Interviewer: The target is a DUF433 domain-containing protein, with this sequence: MSYQDIITIEPDKRGGKPCIRRMRITVYDVLGWLASGMSYAEILEDFPELTEDDIRACLEFAADREHRLVATVGAA

The starting minibinder is: MNRQEARDALEKYFEEQEATPLARQRIFRLLDGIIAGLEEMFENIIENSSSEEDKEEYRELFKQNVVDLYANRKLIPALIEFFEKLEAQQ

Predicted starting complex, target first:
Amino acid sequence: MSYQDIITIEPDKRGGKPCIRRMRITVYDVLGWLASGMSYAEILEDFPELTEDDIRACLEFAADREHRLVATVGAA
Amino acid sequence: MNRQEARDALEKYFEEQEATPLARQRIFRLLDGIIAGLEEMFENIIENSSSEEDKEEYRELFKQNVVDLYANRKLIPALIEFFEKLEAQQ
Repeated sequence: MSYQDIITIEPDKRGGKPCIRRMRITVYDVLGWLASGMSYAEILEDFPELTEDDIRACLEFAADREHRLVATVGAA
Repeated sequence: MNRQEARDALEKYFEEQEATPLARQRIFRLLDGIIAGLEEMFENIIENSSSEEDKEEYRELFKQNVVDLYANRKLIPALIEFFEKLEAQQ
């Protein structure tokens, strides 16, 4: 699944930051939660509207070809 | 503020926070990936836009999003902490 099917940009929402679909949750919110030590399970418990594919889309959006740094954040 | 000025401000912030050279390198690499993703999204939106006024609005919004990324003082400190902890574990 491509992140472009999940992540949207709307000029009047969150200053045009990339968000997950119609939500006001930005990619940067998700990346910050992961960096702060939250697991996928913890994020999904707090935001039940999200799916694992949504979190992966945020990582794919941020990833380069090597994926080492992004995979390390997501592996916890 | 333009993109280069925002990037320079982040470099100064790293110095003020005494972020390690490795963490700085990893953060800039991650931010470059994010910017590439933003570029892809905005290019697609612009290509599919029928109005030149809308296209120009999206070009400006892209520039502002890059500046805002470098200036994100919630995300950047979290990344410093994350990468420095990872570095200490290696």

Designer: All the structures and outcomes here are computed predictions about the binding interface, and none is measured.

Interviewer: Is the binder mutant L69→I likely to gain or lose affinity?

Designer: It is likely to lose affinity, so the starting design remains our reference. L69, on binder helix 3, rests against target Y28, and isoleucine keeps that contact. Branching closer to the backbone may fit the ring less well, though the contacts alone don't explain the loss.

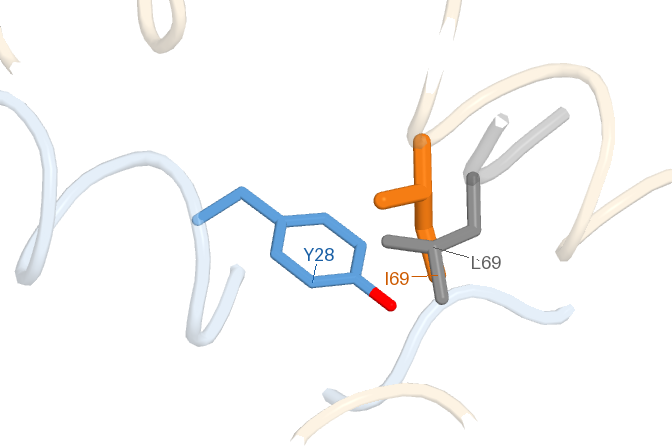
L69→I beside target Y28, with the old side chain in gray, the new one in orange and target residues in blue. These views use one predicted model apiece and draw its polar contacts as dashes; the discussion ignores those that don't recur across predictions.

Interviewer: Suppose I34→L and N65→S go in together. What happens to binding?

Designer: Predicted binding decreases sharply, and no reliable bound arrangement emerges. In the reference, I34 on helix 2 sits against target Y28, L31 and A62, while N65 on helix 3 skims the target loop from G15 to P18. Either substitution could be responsible.

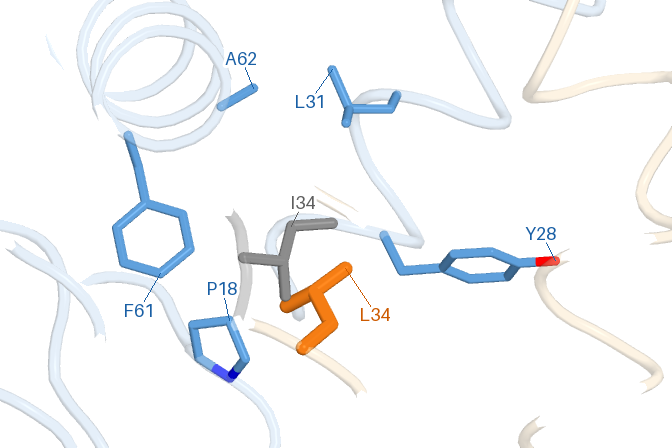
I34→L with target P18, Y28, L31, F61 and A62.

Interviewer: What would you anticipate from F42→S?

Designer: A decline in predicted binding. F42 on helix 2 covers target I9, whereas the small, polar serine finds no lasting partner. Binder I45 also loses its contact with I9, which suggests that the ring supports a shared hydrophobic patch.

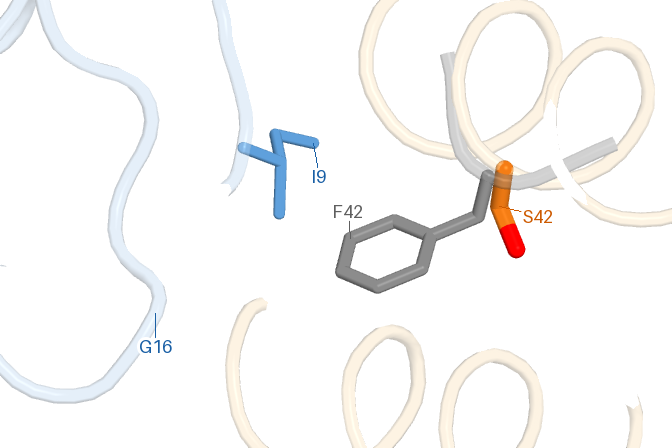
F42→S with target I9 and G16.

Interviewer: Consider R29→S. Does it raise, lower or preserve binding?

Designer: It is predicted to preserve it. R29 on helix 2 forms a salt bridge with target E66, and serine makes no stable contact in its place. That bridge apparently adds little, as is common when water competes for the charges. The reference keeps its arginine.

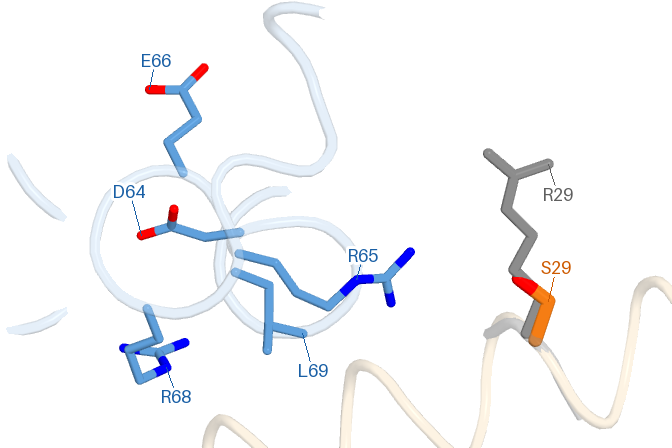
R29→S with target D64, R65, E66, R68 and L69.

Interviewer: How does R29→H with L75→V compare with the reference?

Designer: Its predicted affinity falls short. Histidine gives up the bridge to target E66 and only grazes R65. On helix 4, L75 lies against target Y28 and L31, but the shorter valine just brushes Y28 and G32. Since serine is tolerated at binder position 29, I suspect the lost packing, although this pair doesn't isolate it.

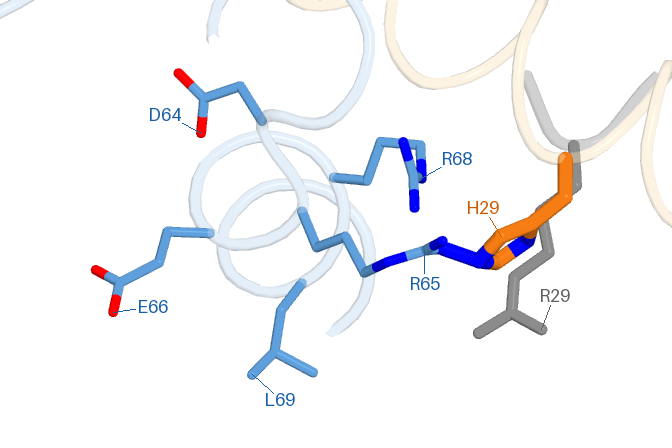
R29→H with target D64, R65, E66, R68 and L69.

Interviewer: Is E40→Q likely to gain or lose affinity?

Designer: Likely neither; affinity probably holds, and the reference is unchanged. E40 on helix 2 hydrogen-bonds to target Y3 and Q4. Glutamine, similar in size but neutral, maintains neither bond, so those interactions look dispensable.

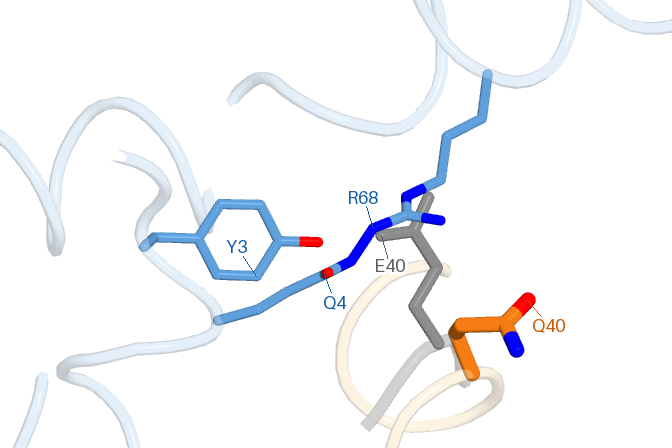
E40→Q with target Y3, Q4 and R68.

Interviewer: What happens to binding with L38→A and L61→I?

Designer: It is expected to drop steeply, and the binder can't be placed with confidence. L38 on helix 2 normally meets target P18 and F61, while L61 on helix 3 meets target P11 and G16. Alanine removes hydrophobic bulk and isoleucine redistributes it, but I can't separate their effects.

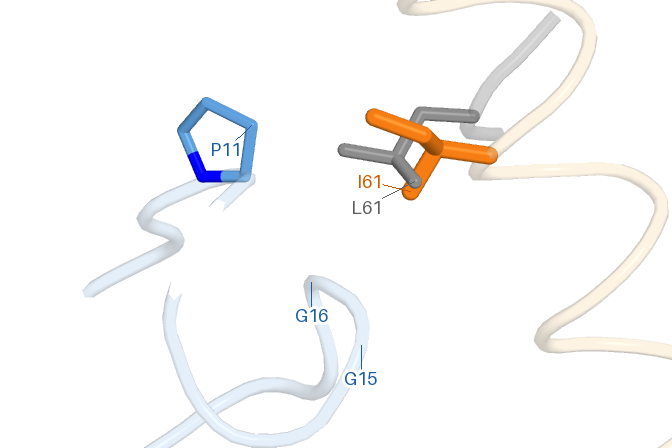
L61→I with target P11, G15 and G16.

Interviewer: If you tried L61→F alone, what would you expect?

Designer: A large decline in predicted binding, with no dependable pose. The binder's leucine fits against the target loop at P11 and G16. Phenylalanine is also hydrophobic, but its broad, rigid ring may be too much for a spot so close to the target's backbone.

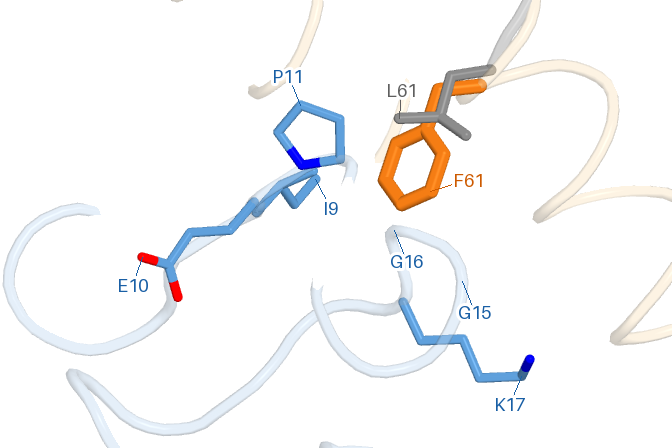
L61→F laid onto the reference pose, with target I9, P11, G16 and K17.

Interviewer: Does F82→I raise, lower or preserve binding?

Designer: It lowers predicted binding greatly and leaves the complex uncertain. F82 on helix 4 leans on target A35 and V73. Isoleucine may lack the reach and flat surface needed to span them, so being hydrophobic doesn't seem sufficient here.

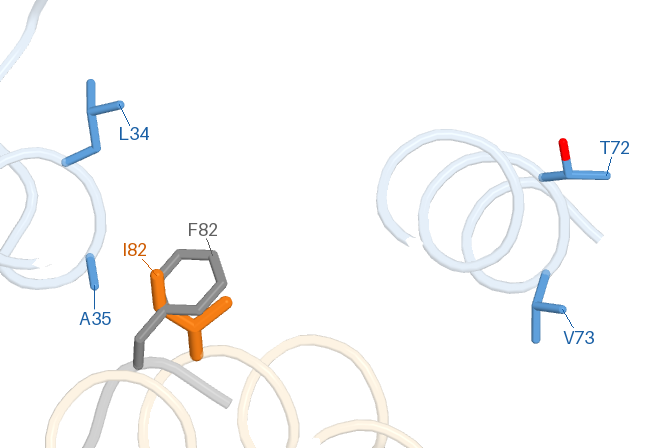
F82→I with target L34, A35, T72 and V73.

Interviewer: How does the mutant with G33→S and E40→D compare in affinity?

Designer: It is predicted to outperform the reference and replaces it, so both helix 2 substitutions carry forward. G33 hardly reaches target F61 and A62, whereas serine hydrogen-bonds to the target backbone at A62 and D64. The shorter D40 gives up the bonds to target Y3 and Q4. The new hydroxyl is a plausible source of the gain, but neither substitution appears alone.

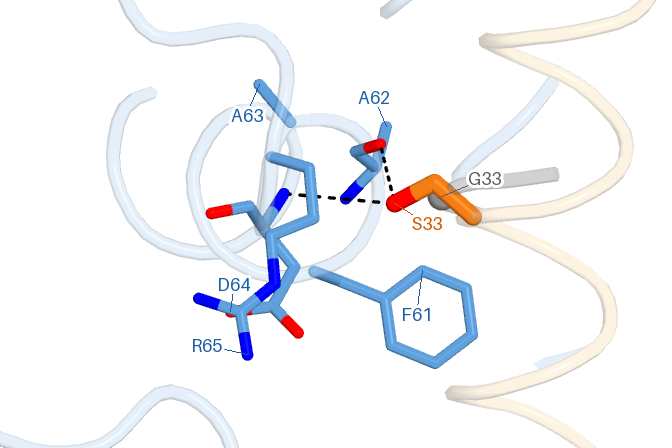
G33→S with target F61, A62, A63, D64 and R65.

Interviewer: On that new reference, is G37→L likely to gain or lose affinity?

Designer: Likely to lose a great deal. G37 on helix 2 makes only slight contact with target F61. Leucine presses against both Y3 and F61, while binder S33 loses its bonds to target A62 and D64. My inference is that leucine is too bulky for this gap and disturbs how the helix sits, despite the added contact.

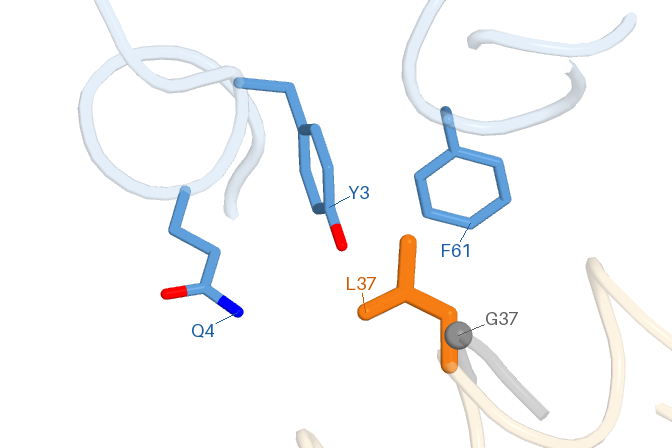
G37→L with target Y3, Q4 and F61.

Interviewer: Suppose D68→A is introduced. What happens to binding?

Designer: Computed binding decreases drastically, without a trustworthy pose. D68 on helix 3 forms a salt bridge with target K17, which alanine cannot do. Unlike the bridge from binder position 29, this one appears important, perhaps because it secures the target loop that binder L38 and L61 also touch.

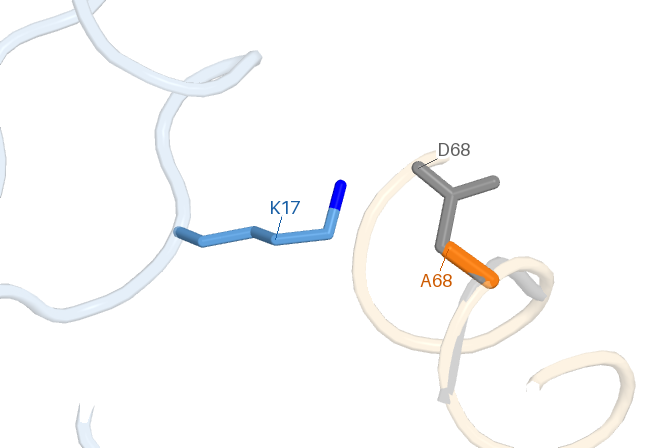
D68→A laid onto the reference pose, with target K17.

Interviewer: What outcome would you anticipate for R29→K?

Designer: Essentially no change in predicted binding, so R29 stays. In this reference the arginine lies near target R68, another positive charge, while lysine has no persistent contact. Together with the serine mutant, that suggests this position contributes little.

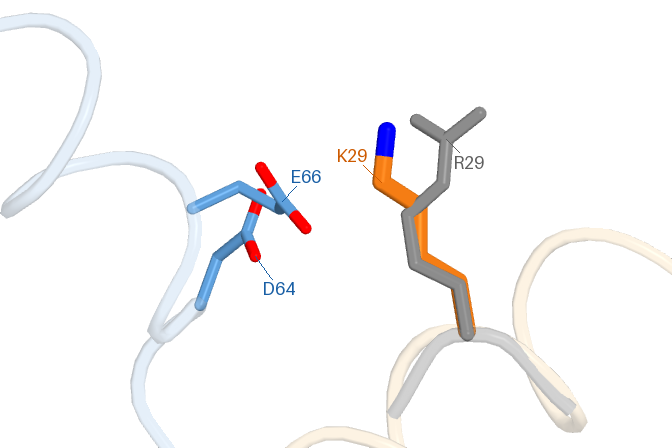
R29→K with target D64 and E66.

Interviewer: Consider L69→Q with L75→P. Is binding raised, lowered or preserved?

Designer: Lowered severely in the prediction, with no convincing bound structure. Both binder leucines contact target Y28, and L75 also reaches L31. Glutamine brings a polar amide into that hydrophobic patch, and proline could distort helix 4. Either or both might account for it.

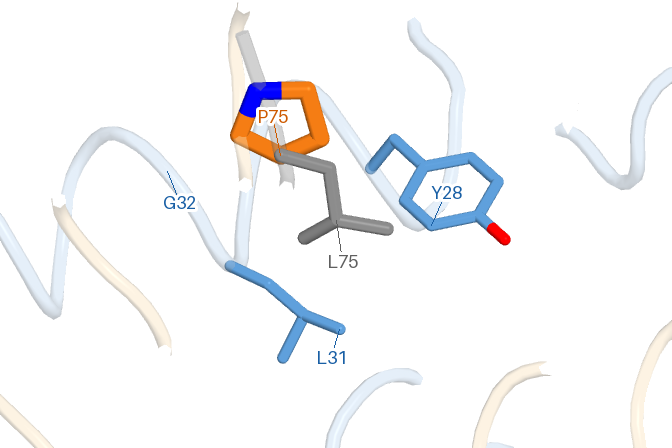
L75→P with target Y28, L31 and G32.

Interviewer: How does I34→W measure up against the reference?

Designer: Its modelled affinity falls far short, and its placement is unresolved. Binder I34 nestles against target Y28 and A62 in the reference, and tryptophan is probably too large for that space. The earlier mutant containing leucine here also fares badly, though its second substitution clouds the comparison.

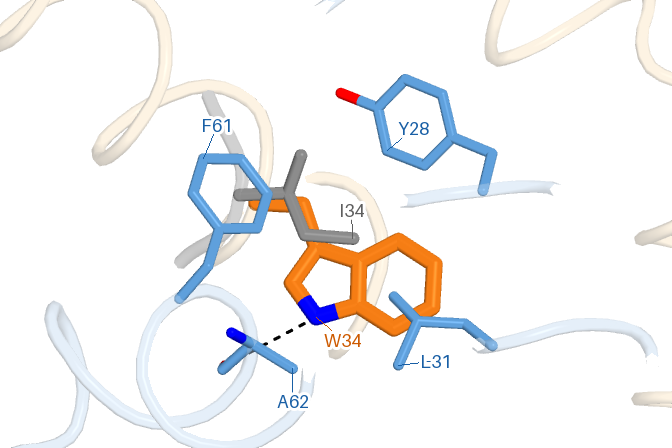
I34→W with target Y28, L31, F61 and A62.

Interviewer: Would L79→V gain or lose affinity?

Designer: It is likely to gain, and V79 joins the reference. On helix 4, both leucine and valine only graze target A35. Elsewhere, binder D40 gains a salt bridge with target R65, and binder L30 loses contact with target A62. The smaller side chain may let the helices settle differently, but the local contacts don't explain the gain.

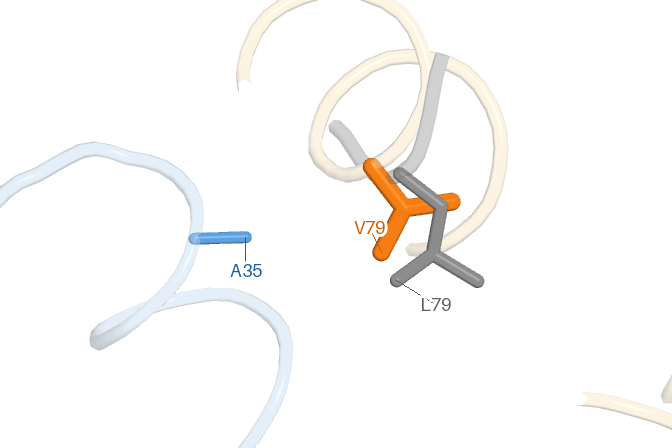
L79→V with target A35.

Interviewer: What happens to binding with G37→S?

Designer: Predicted binding increases, and this mutant becomes the reference. Where glycine scarcely meets target F61, serine fits against Y3 and F61 and hydrogen-bonds to Y3 and the F61 backbone. New packing also appears from binder I34, M41 and D68 to target F61, Y3 and K17, respectively.

Binder D40 loses its bridge to target R65, and binder S33 loses its bonds to target A62 and D64. Those S33 bonds also vanish with G37→L, so their loss alone can't explain that mutant's decline. More likely, the gap suits a small polar side chain and is crowded by a large one.

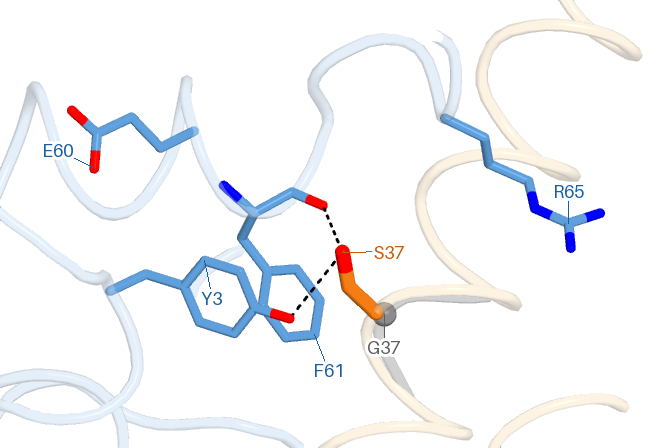
G37→S with target Y3, E60, F61 and R65.

Interviewer: Which design comes out best overall?

Designer: The one carrying G33→S, G37→S, E40→D and L79→V. Its predicted binding is far better than the starting design's, and its interface is modelled with confidence. Its sequence is: MNRQEARDALEKYFEEQEATPLARQRIFRLLDSIIASLEDMFENIIENSSSEEDKEEYRELFKQNVVDLYANRKLIPAVIEFFEKLEAQQ

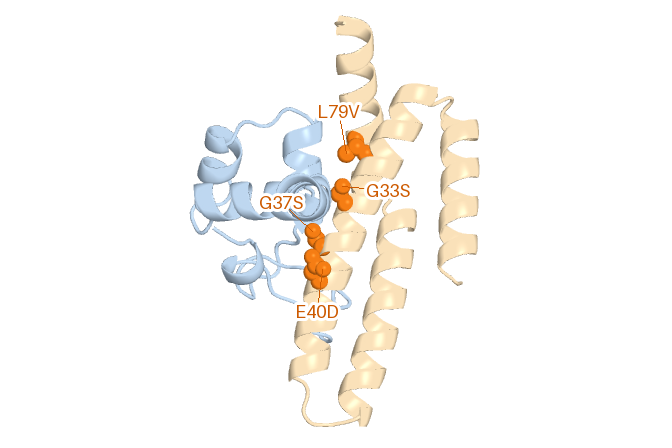
The whole final complex, with the target in pale blue, the binder in pale orange and the side chains that differ from the start as orange spheres.

Interviewer: What does this target want from a binder?

Designer: The predictions favor a closely fitted hydrophobic face across helices 2, 3 and 4. Binder I34, L69 and L75 gather around target Y28, and binder F82 covers target A35. Binder L38 and M41 meet target F61, while M41, F42 and I45 meet target I9. Binder Y58 and L61 lie against target P11. Shape seems to matter as much as hydrophobicity: single substitutions support keeping isoleucine at 34, leucine at 61 and 69, and phenylalanine at 42 and 82. At the lightly touching position 79, valine is preferred to leucine.

Among polar contacts, the predictions favor aspartate at binder position 68, facing target K17, and serine at 37, bonding to target Y3 and the F61 backbone. Serine at 33 ends up bonded to the backbone of target A63, though its benefit is seen only together with E40→D. Binder positions 29 and 40 look more forgiving.

They disfavor extra bulk at binder positions 34, 37 and 61, loss of the aromatic rings at 42 and 82, and removal of the charge at 68. Even a swap as conservative as leucine to isoleucine beside target Y28 is predicted to weaken binding.